# Nanobody design against the NME7 DM10 domain

A glutamine at the start of a helix marks this site on the DM10 domain of human nucleoside diphosphate kinase homolog 7 (NME7). Both CDR1 and CDR3 of the starting nanobody reached it. All structures and binding effects here were computed rather than measured, and are best read as plausible estimates.

Target sequence: HSERFVFIAEWYDPNASLLRRYELLFYPGDGSVEMHDVKNHRTFLKRTKYDNLHLEDLFIGNKVNVFSRQLVLIDYGDQYTARQLGSRK

Starting binder: EVQLVESGGGLVQPGGSLRLSCAASGFTISDSFMSWVRQAPGKGLEWIGRIGIGGYIHYNPSLKSLVTISRDNSKNTLYLQMNSLRAEDTATYYCAKAGPGSFRLYRLDGLDYWGQGTTVTVSS

Folding the sequences together gives this model.
């Protein structure tokens, strides 16, 4: 049983000239990340450890890199995340 | 005390448009995930969509072309704009607030506070 935080993340796909949206899940207990494609309701990135994303990076408006993609965090993904992290800028 | 009061329902002709309002009190509407849900007579609940704290909106794909969700934070009010209404859109429409510790915001999950509803009747 592990705590997780969820954000809506946006990636500009330069090859398709499209904005793509993901749920970005971060698990602070082991530093793992997971991503789900919002439009298609399917896993885009299965849960995996990722050393270059940290809790302090997770606030609305911030740009974060997940592997080769720069994502903009545009909203919280659930009420728990908003309650726990909502005062950060 | 959390209260949600829907208004703006009534009788409308097919093809018509209607805007519903949900006045919130006891909390700041922009601090919570808010949803619209409807229930046609004799049917189950159908989730319409939700607006997140930062303003990102998720819609039920089957209704996306017919509805627009918005909010006015200065009035603490959530809106549902409905266009091109059909007889099957006859329903009681509810606004709902996510609970403070909700982990799951898939459609109807985690909606702890509901208004009394406003009834929309689409009839020729």
């Amino acid at each position: 049983h592990s705590e997780r935080f969820v954000f809506i993340a946006e990636w500009y796909d330069p090859n398709a000239s499209l904005l793509r949206r993901y749920e970005l899940l971060f698990y602070p207990g082991d530093g793992s990340v997971e991503m789900h494609d919002v439009k298609n309701h399917r896993t885009f990135l299965k849960r995996t450890k990722y050393d270059n994303l940290h809790l302090e990076d997770l606030f609305i408006g911030n740009k974060v890199n997940v592997f080769s993609r720069q994502l903009v965090l545009i909203d919280y993904g659930d009420q728990y995340t908003a309650r726990q992290l909502g005062s950060r800028k | 005390e959390v209260q949600l009061v829907e208004s703006g329902g009534g009788l409308v002709q097919p093809g018509g448009s209607l805007r519903l309002s949900c006045a919130a009190s006891g909390f700041t509407i922009s601090d919570s995930f808010m949803s619209w849900v409807r229930q046609a007579p004799g049917k189950g609940l159908e989730w319409i969509g939700r607006i997140g704290i930062g303003g990102y909106i998720h819609y039920n794909p089957s209704l996306k072309s017919l509805v627009t969700i918005s909010r006015d934070n200065s009035k603490n009010t959530l809106y549902l704009q409905m266009n091109s209404l059909r007889a099957e859109d006859t329903a009681t429409y509810y606004c709902a607030k996510a609970g403070p510790g909700s982990f799951r915001l898939y459609r109807l999950d985690g909606l702890d506070y509901w208004g009394q509803g406003t009834t929309v009747t689409v009839s020729s």

Numbering is sequential along each chain, not an antibody scheme. The glutamine, target Q79, lay against binder D31, S32, F33 and A98, while the CDR2 backbone hydrogen-bonded to target D75. Each trial changed the best binder so far, called the parent.

## Trial 1: G101Y + F103Y

In CDR3, binder G101 grazed target Y80 and binder F103 rested against it. The pair was predicted to enhance affinity and became the parent.

The binder shifted. Its Y101 took over target Y80 and made a backbone hydrogen bond to target R4. Its Y103 settled against target R4, V6, E23, L25 and H36, hydrogen-bonding to the histidine. A ring with a polar tip plausibly suits this mixed surface, though neither change was tested alone.

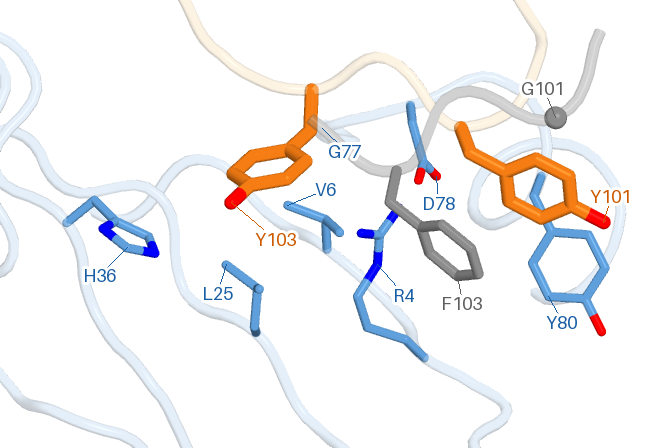
F103Y and G101Y, with old side chains gray, new ones orange, and target residues including R4, H36 and Y80 blue. Throughout, dashed lines are the polar contacts of just the one model drawn; some don't hold up in repeat predictions, and the text doesn't count them.

## Trial 2: S32H + S102H

Binder S32 in CDR1 brushed target Q79, and binder S102 in CDR3 skimmed target G77 and D78. With histidines at both positions, affinity was expected to decrease, and the parent stayed.

Binder H32 pressed against target Q79, but binder P100 lost its backbone hydrogen bonds with target Q79 and Y80. The added bulk may have eased CDR3 off the helix.

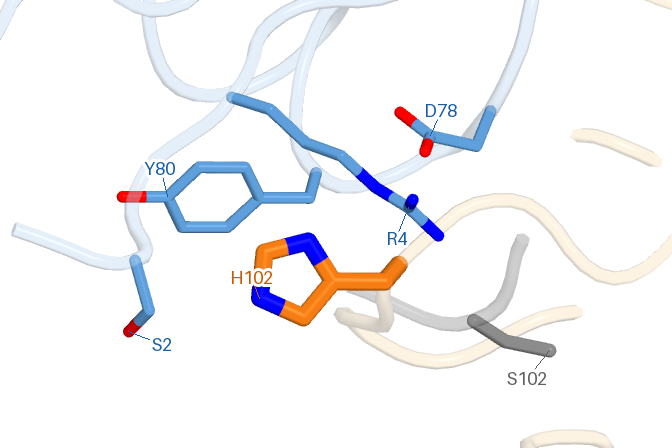
S102H with target S2, R4, D78 and Y80.

## Trial 3: S32Y + Y56F + P100R + L105N

Binder S32 grazed target Q79, and Y56 in CDR2 lay on target I74 and D75. In CDR3, P100 held the target's helix backbone, and L105 met target I8, E23 and V38. The predicted consequence was preserved binding, so the parent was kept.

In a shifted pose, binder R100 approached the similarly charged target R83, and binder N105 moved to target D78 and Q79. Broader packing by binder F56 and a salt bridge from binder R50 to target E23 may have offset the repulsion.

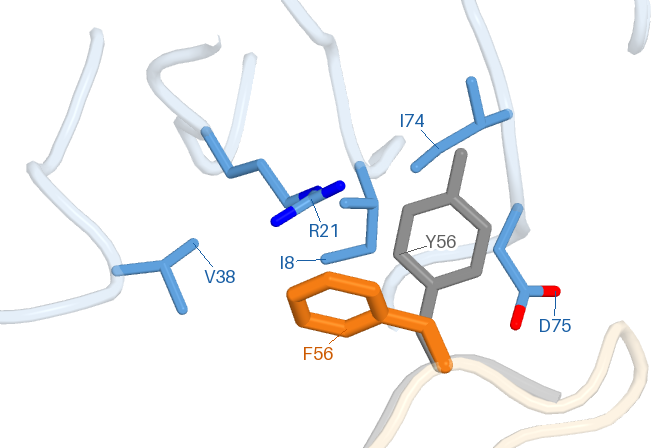
Y56F with target I8, R21, V38, I74 and D75.

## Trial 4: I53H + Y101V

Binder I53 in CDR2 leaned on target Q79 and A82, while binder Y101 engaged target R4 and Y80. Modelled engagement of the target waned sharply, and the variant was dropped.

No reliable pose emerged, so contacts cannot explain the loss or assign it to either change.

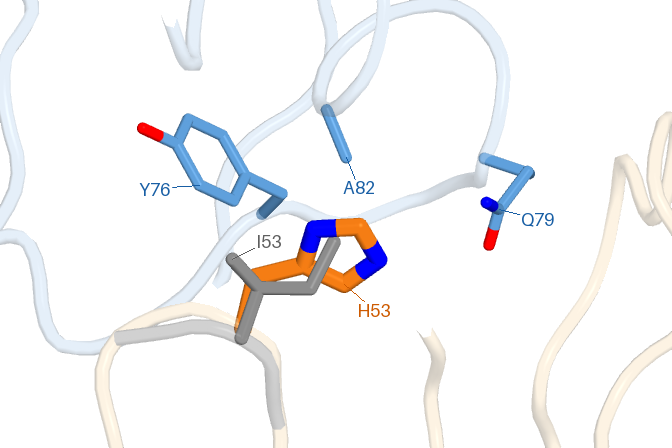
I53H with target Y76, Q79 and A82.

## Trial 5: D31Y + P100S

Binder D31 in CDR1 had a backbone hydrogen bond to target Q79, and binder P100 paired with the backbone of target Q79 and Y80. The combination was predicted to reduce affinity and was not kept.

Binder Y31 retained its bond, but the pose moved, S100 only skimmed the helix, and Y101 let go of target R4 and Y80. Serine may have held the loop less firmly than proline.

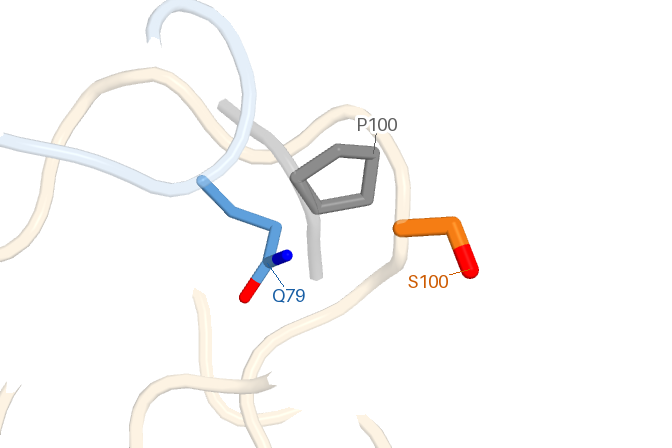
P100S with target Q79.

## Trial 6: D31E + I53V + H58Y + S102D

Binder D31 and I53 met target Q79, binder H58 in CDR2 touched target I8, I74 and D75, and binder S102 was peripheral. With these changes, affinity was expected to stay put, and the parent remained.

Binder V53 sat against target Y76 and A82, while Y58 lacked the histidine's hydrogen bond to target D75. A new bond from binder K97 to target Q79 perhaps helped compensate.

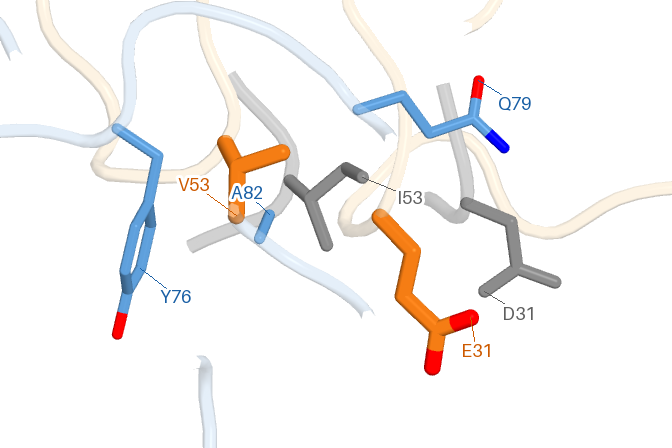
I53V and D31E with target Y76, Q79 and A82.

## Trial 7: D31I + Y56F + Y101G + Y106D

Binder D31 met target Q79, Y56 lay on target I74 and D75, and Y101 engaged target R4 and Y80. Further along CDR3, Y106 covered target V38, K39 and H41. The computed consequence was weakened binding, and nothing was carried forward.

Binder G101 and D106 found no lasting contacts, and in the shifted pose P100 lost its backbone bonds to the helix. A looser CDR3 probably outweighed the wider reach of binder F56.

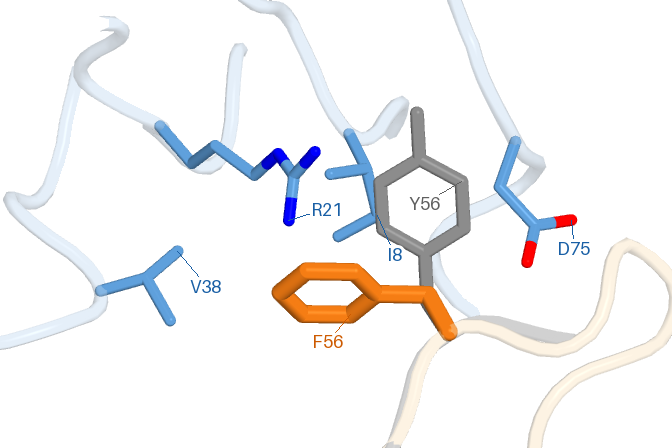
Y56F with target I8, R21, V38 and D75.

## Trial 8: F33Q + Y56K + S102K

Binder F33 in CDR1 spanned target Y76 through Q79, Y56 covered target I74 and D75, and S102 grazed target G77 and D78. Predicted engagement fell steeply, leaving the parent in place.

The binder could not be placed with confidence. Replacing aromatic rings with flexible polar chains may have cost important packing, but no contacts confirm this.

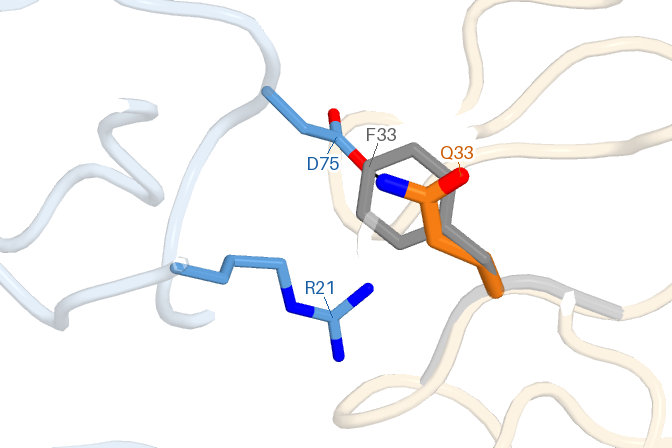
F33Q with target R21 and D75.

## Trial 9: D31E + P100E + L108I

Binder D31 and P100 had backbone hydrogen bonds to the target helix, while L108 in CDR3 had no stable contact. The set was predicted to enhance affinity and became the parent.

Binder E100 kept the backbone pairing with target Q79 and Y80, packed against both, and added a salt bridge to target R83. Binder E31 bonded as before and I108 stayed clear, making the charge pair the likeliest cause, although CDR2 also gained backbone bonds to target D75.

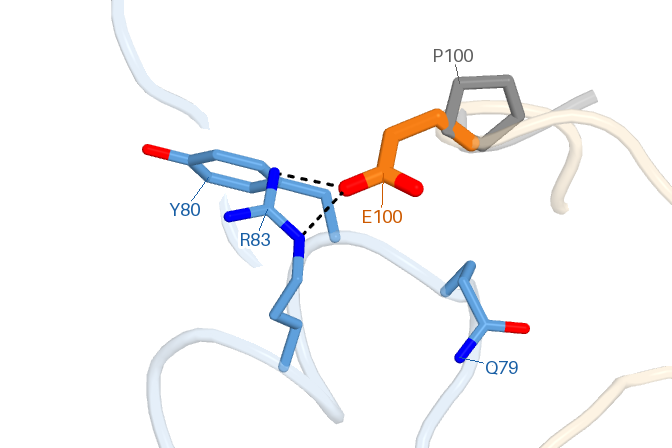
P100E with target Q79, Y80 and R83.

## Trial 10: I53V + Y56F + E100P + Y106K

Binder I53 made only glancing contacts, and Y56 covered target I8, R21, I74 and D75. Binder E100 gripped the helix, and Y106 rested on target H41. With these changes, affinity was expected to decrease greatly, and the parent stayed.

Binder P100 had neither the salt bridge nor the backbone pairing, and K106 found no steady partner. Binder V53 and F56 both packed against the target, so the damage probably lay in CDR3.

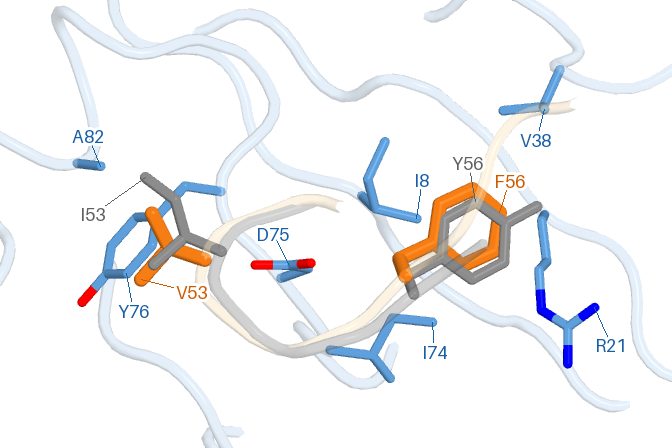
Y56F and I53V with target I8, R21, D75, Y76 and A82.

## Trial 11: F33L + I53V + G54S + Y101G

Binder F33 spanned target Y76 through Q79, with I53 loosely alongside. Binder G54 in CDR2 bonded to target D75, and Y101 engaged target R4 and Y80. The modelled consequence was preserved binding, and the parent was retained.

Binder L33 covered less of the target, V53 touched target A82, and S54 hydrogen-bonded to target D75. Binder G101 kept the backbone bond to target R4, suggesting that the ring was dispensable here, though new bonds from binder Y56 and H58 to target R21 may have compensated.

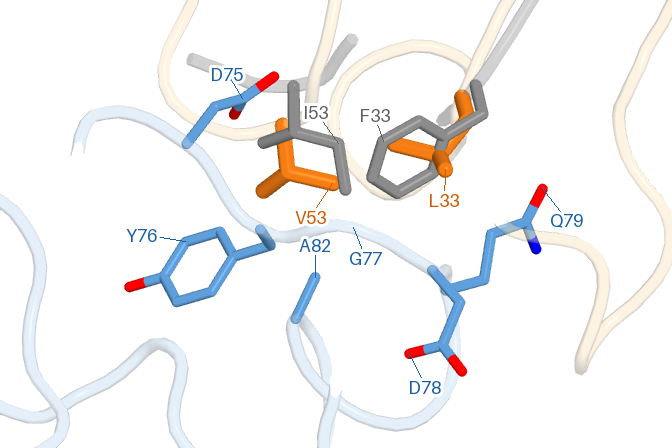
F33L and I53V with target D75 through Q79 and A82.

## Trial 12: E31D + E100P + Y106D + R107S

Binder E31 bonded to target Q79, E100 bridged to target R83, and Y106 lay on target H41. Neighbouring binder R107 had no regular partner. Computed engagement waned markedly, and the variant was discarded.

Binder P100 touched target R83 without the charge pair or backbone bonds, D106 made no lasting contact, and Y101 lost its bond to target R4. As in trial 10, removing binder E100 was the likeliest cause.

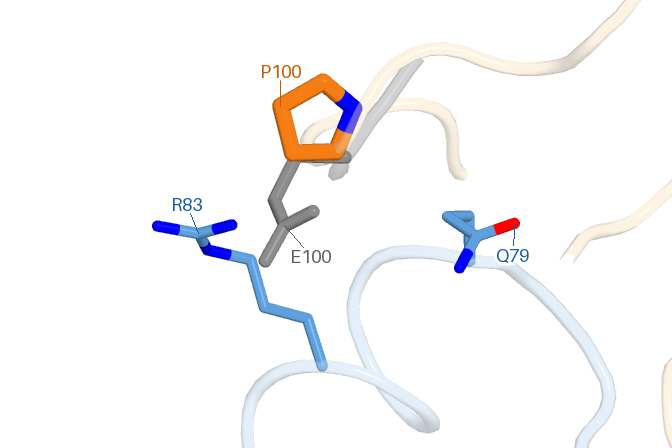
E100P with target Q79 and R83.

## Trial 13: E31I + I53V + H58Y + Y106D

Binder E31 bonded to target Q79, with I53 in light contact nearby. Binder H58 rested on target V38, and Y106 on target H41. The combination was predicted to enhance affinity and became the parent.

Binder I31 kept the backbone bond, and V53 fitted against target Y76 and A82. Binder Y58 hydrogen-bonded to the backbone of target V38 and reached target H41, to which binder D106 also bonded. Each change had appeared in neutral or poorer variants, so the benefit probably depended on context, perhaps on binder E100 steadying the pose.

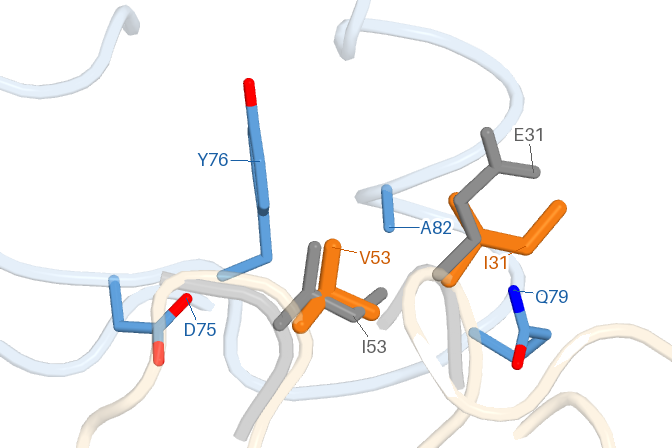
I53V and E31I with target D75, Y76, Q79 and A82.

## Trial 14: I31E + G54R

Binder I31 and G54 made backbone hydrogen bonds to target Q79 and D75, respectively. With both replaced, affinity was expected to hold steady, and the parent stayed.

Both bonds survived, and binder R54 lay along target I60, D75 and Y76. That gain may have been cancelled as binder V53 left target A82 and binder Y103 lost its bond to target H36.

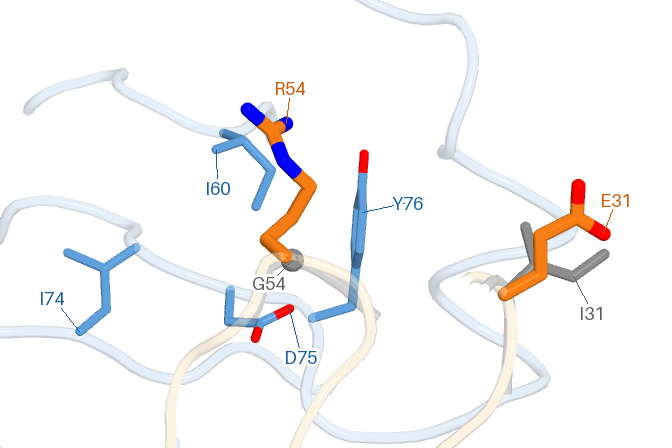
G54R and I31E with target I60, I74, D75 and Y76.

## Trial 15: S32E + G99S + E100N

Binder S32 and, in CDR3, G99 brushed target Q79, while binder E100 held target Q79, Y80 and R83. The predicted consequence was much weaker binding, and the changes were dropped.

Binder N100 hydrogen-bonded to target R83 but lost the backbone pairing, and Y101 lost its bond to target R4. Binder E32 took over the salt bridge, which suggests that pairing with target R83 was insufficient without CDR3 seated on the helix.

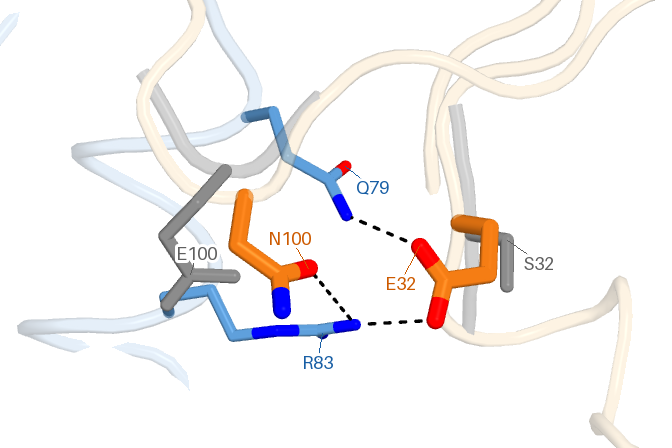
E100N and S32E with target Q79 and R83.

## Trial 16: S32N + G52R + Y101Q

Binder S32 grazed target Q79, G52 in CDR2 skimmed target D75, and Y101 engaged target R4 and Y80. Modelled engagement dropped sharply, and the parent was kept.

Binder R52 formed a salt bridge with target D75, and N32 bonded to target Q79 and R83. However, binder Q101 gave up target Y80, F33 left target Y76, and R50 lost its bond to target G77. Crowding by the new arginine is possible, but the contacts do not explain so large a fall.

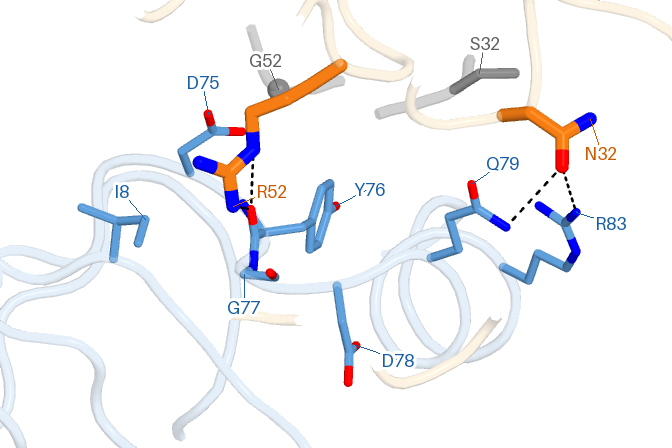
G52R and S32N with target I8, D75 through Q79 and R83.

## The resulting design

The best design came from trial 13 and was predicted to bind far better than the start. It carried D31I + I53V + H58Y + P100E + G101Y + F103Y + Y106D + L108I, with a confidently modelled interface.

Final binder: EVQLVESGGGLVQPGGSLRLSCAASGFTISISFMSWVRQAPGKGLEWIGRIGVGGYIYYNPSLKSLVTISRDNSKNTLYLQMNSLRAEDTATYYCAKAGEYSYRLDRIDGLDYWGQGTTVTVSS

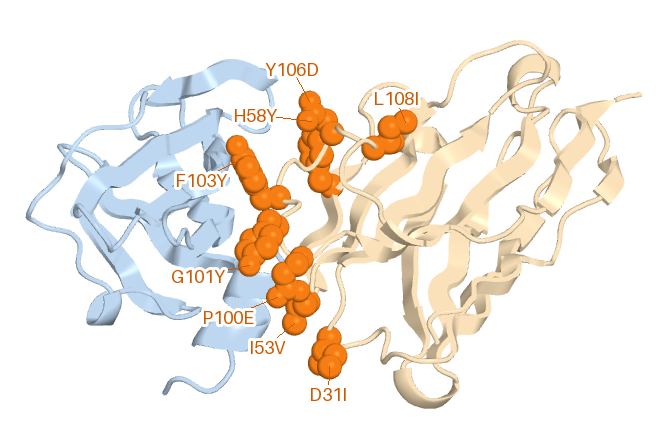
The final complex, with the target pale blue, the binder pale orange, and side chains that differ from the start as orange spheres.

## What this target wants

The predictions favor glutamate at binder position 100, pairing with target R83 while its backbone bonds to target Q79 and Y80. They also favor tyrosine at binder 103, against target V6, L25 and H36. Neither was tested in isolation.

Around these, the favored binder has a hydrophobic residue at 33 against target D78 and Q79, an aromatic at 56 over target I8 and R21, and CDR2 backbone bonds to target D75. Binder V53, Y58 and D106 suited the final pose as a group, the last two meeting target H41. Binder position 31 bonded through the backbone and accepted varied side chains.

The predictions argue against replacing binder E100, making binder 33 and 56 polar and non-aromatic together, or adding side-chain contacts at the expense of CDR3's backbone hold on the helix.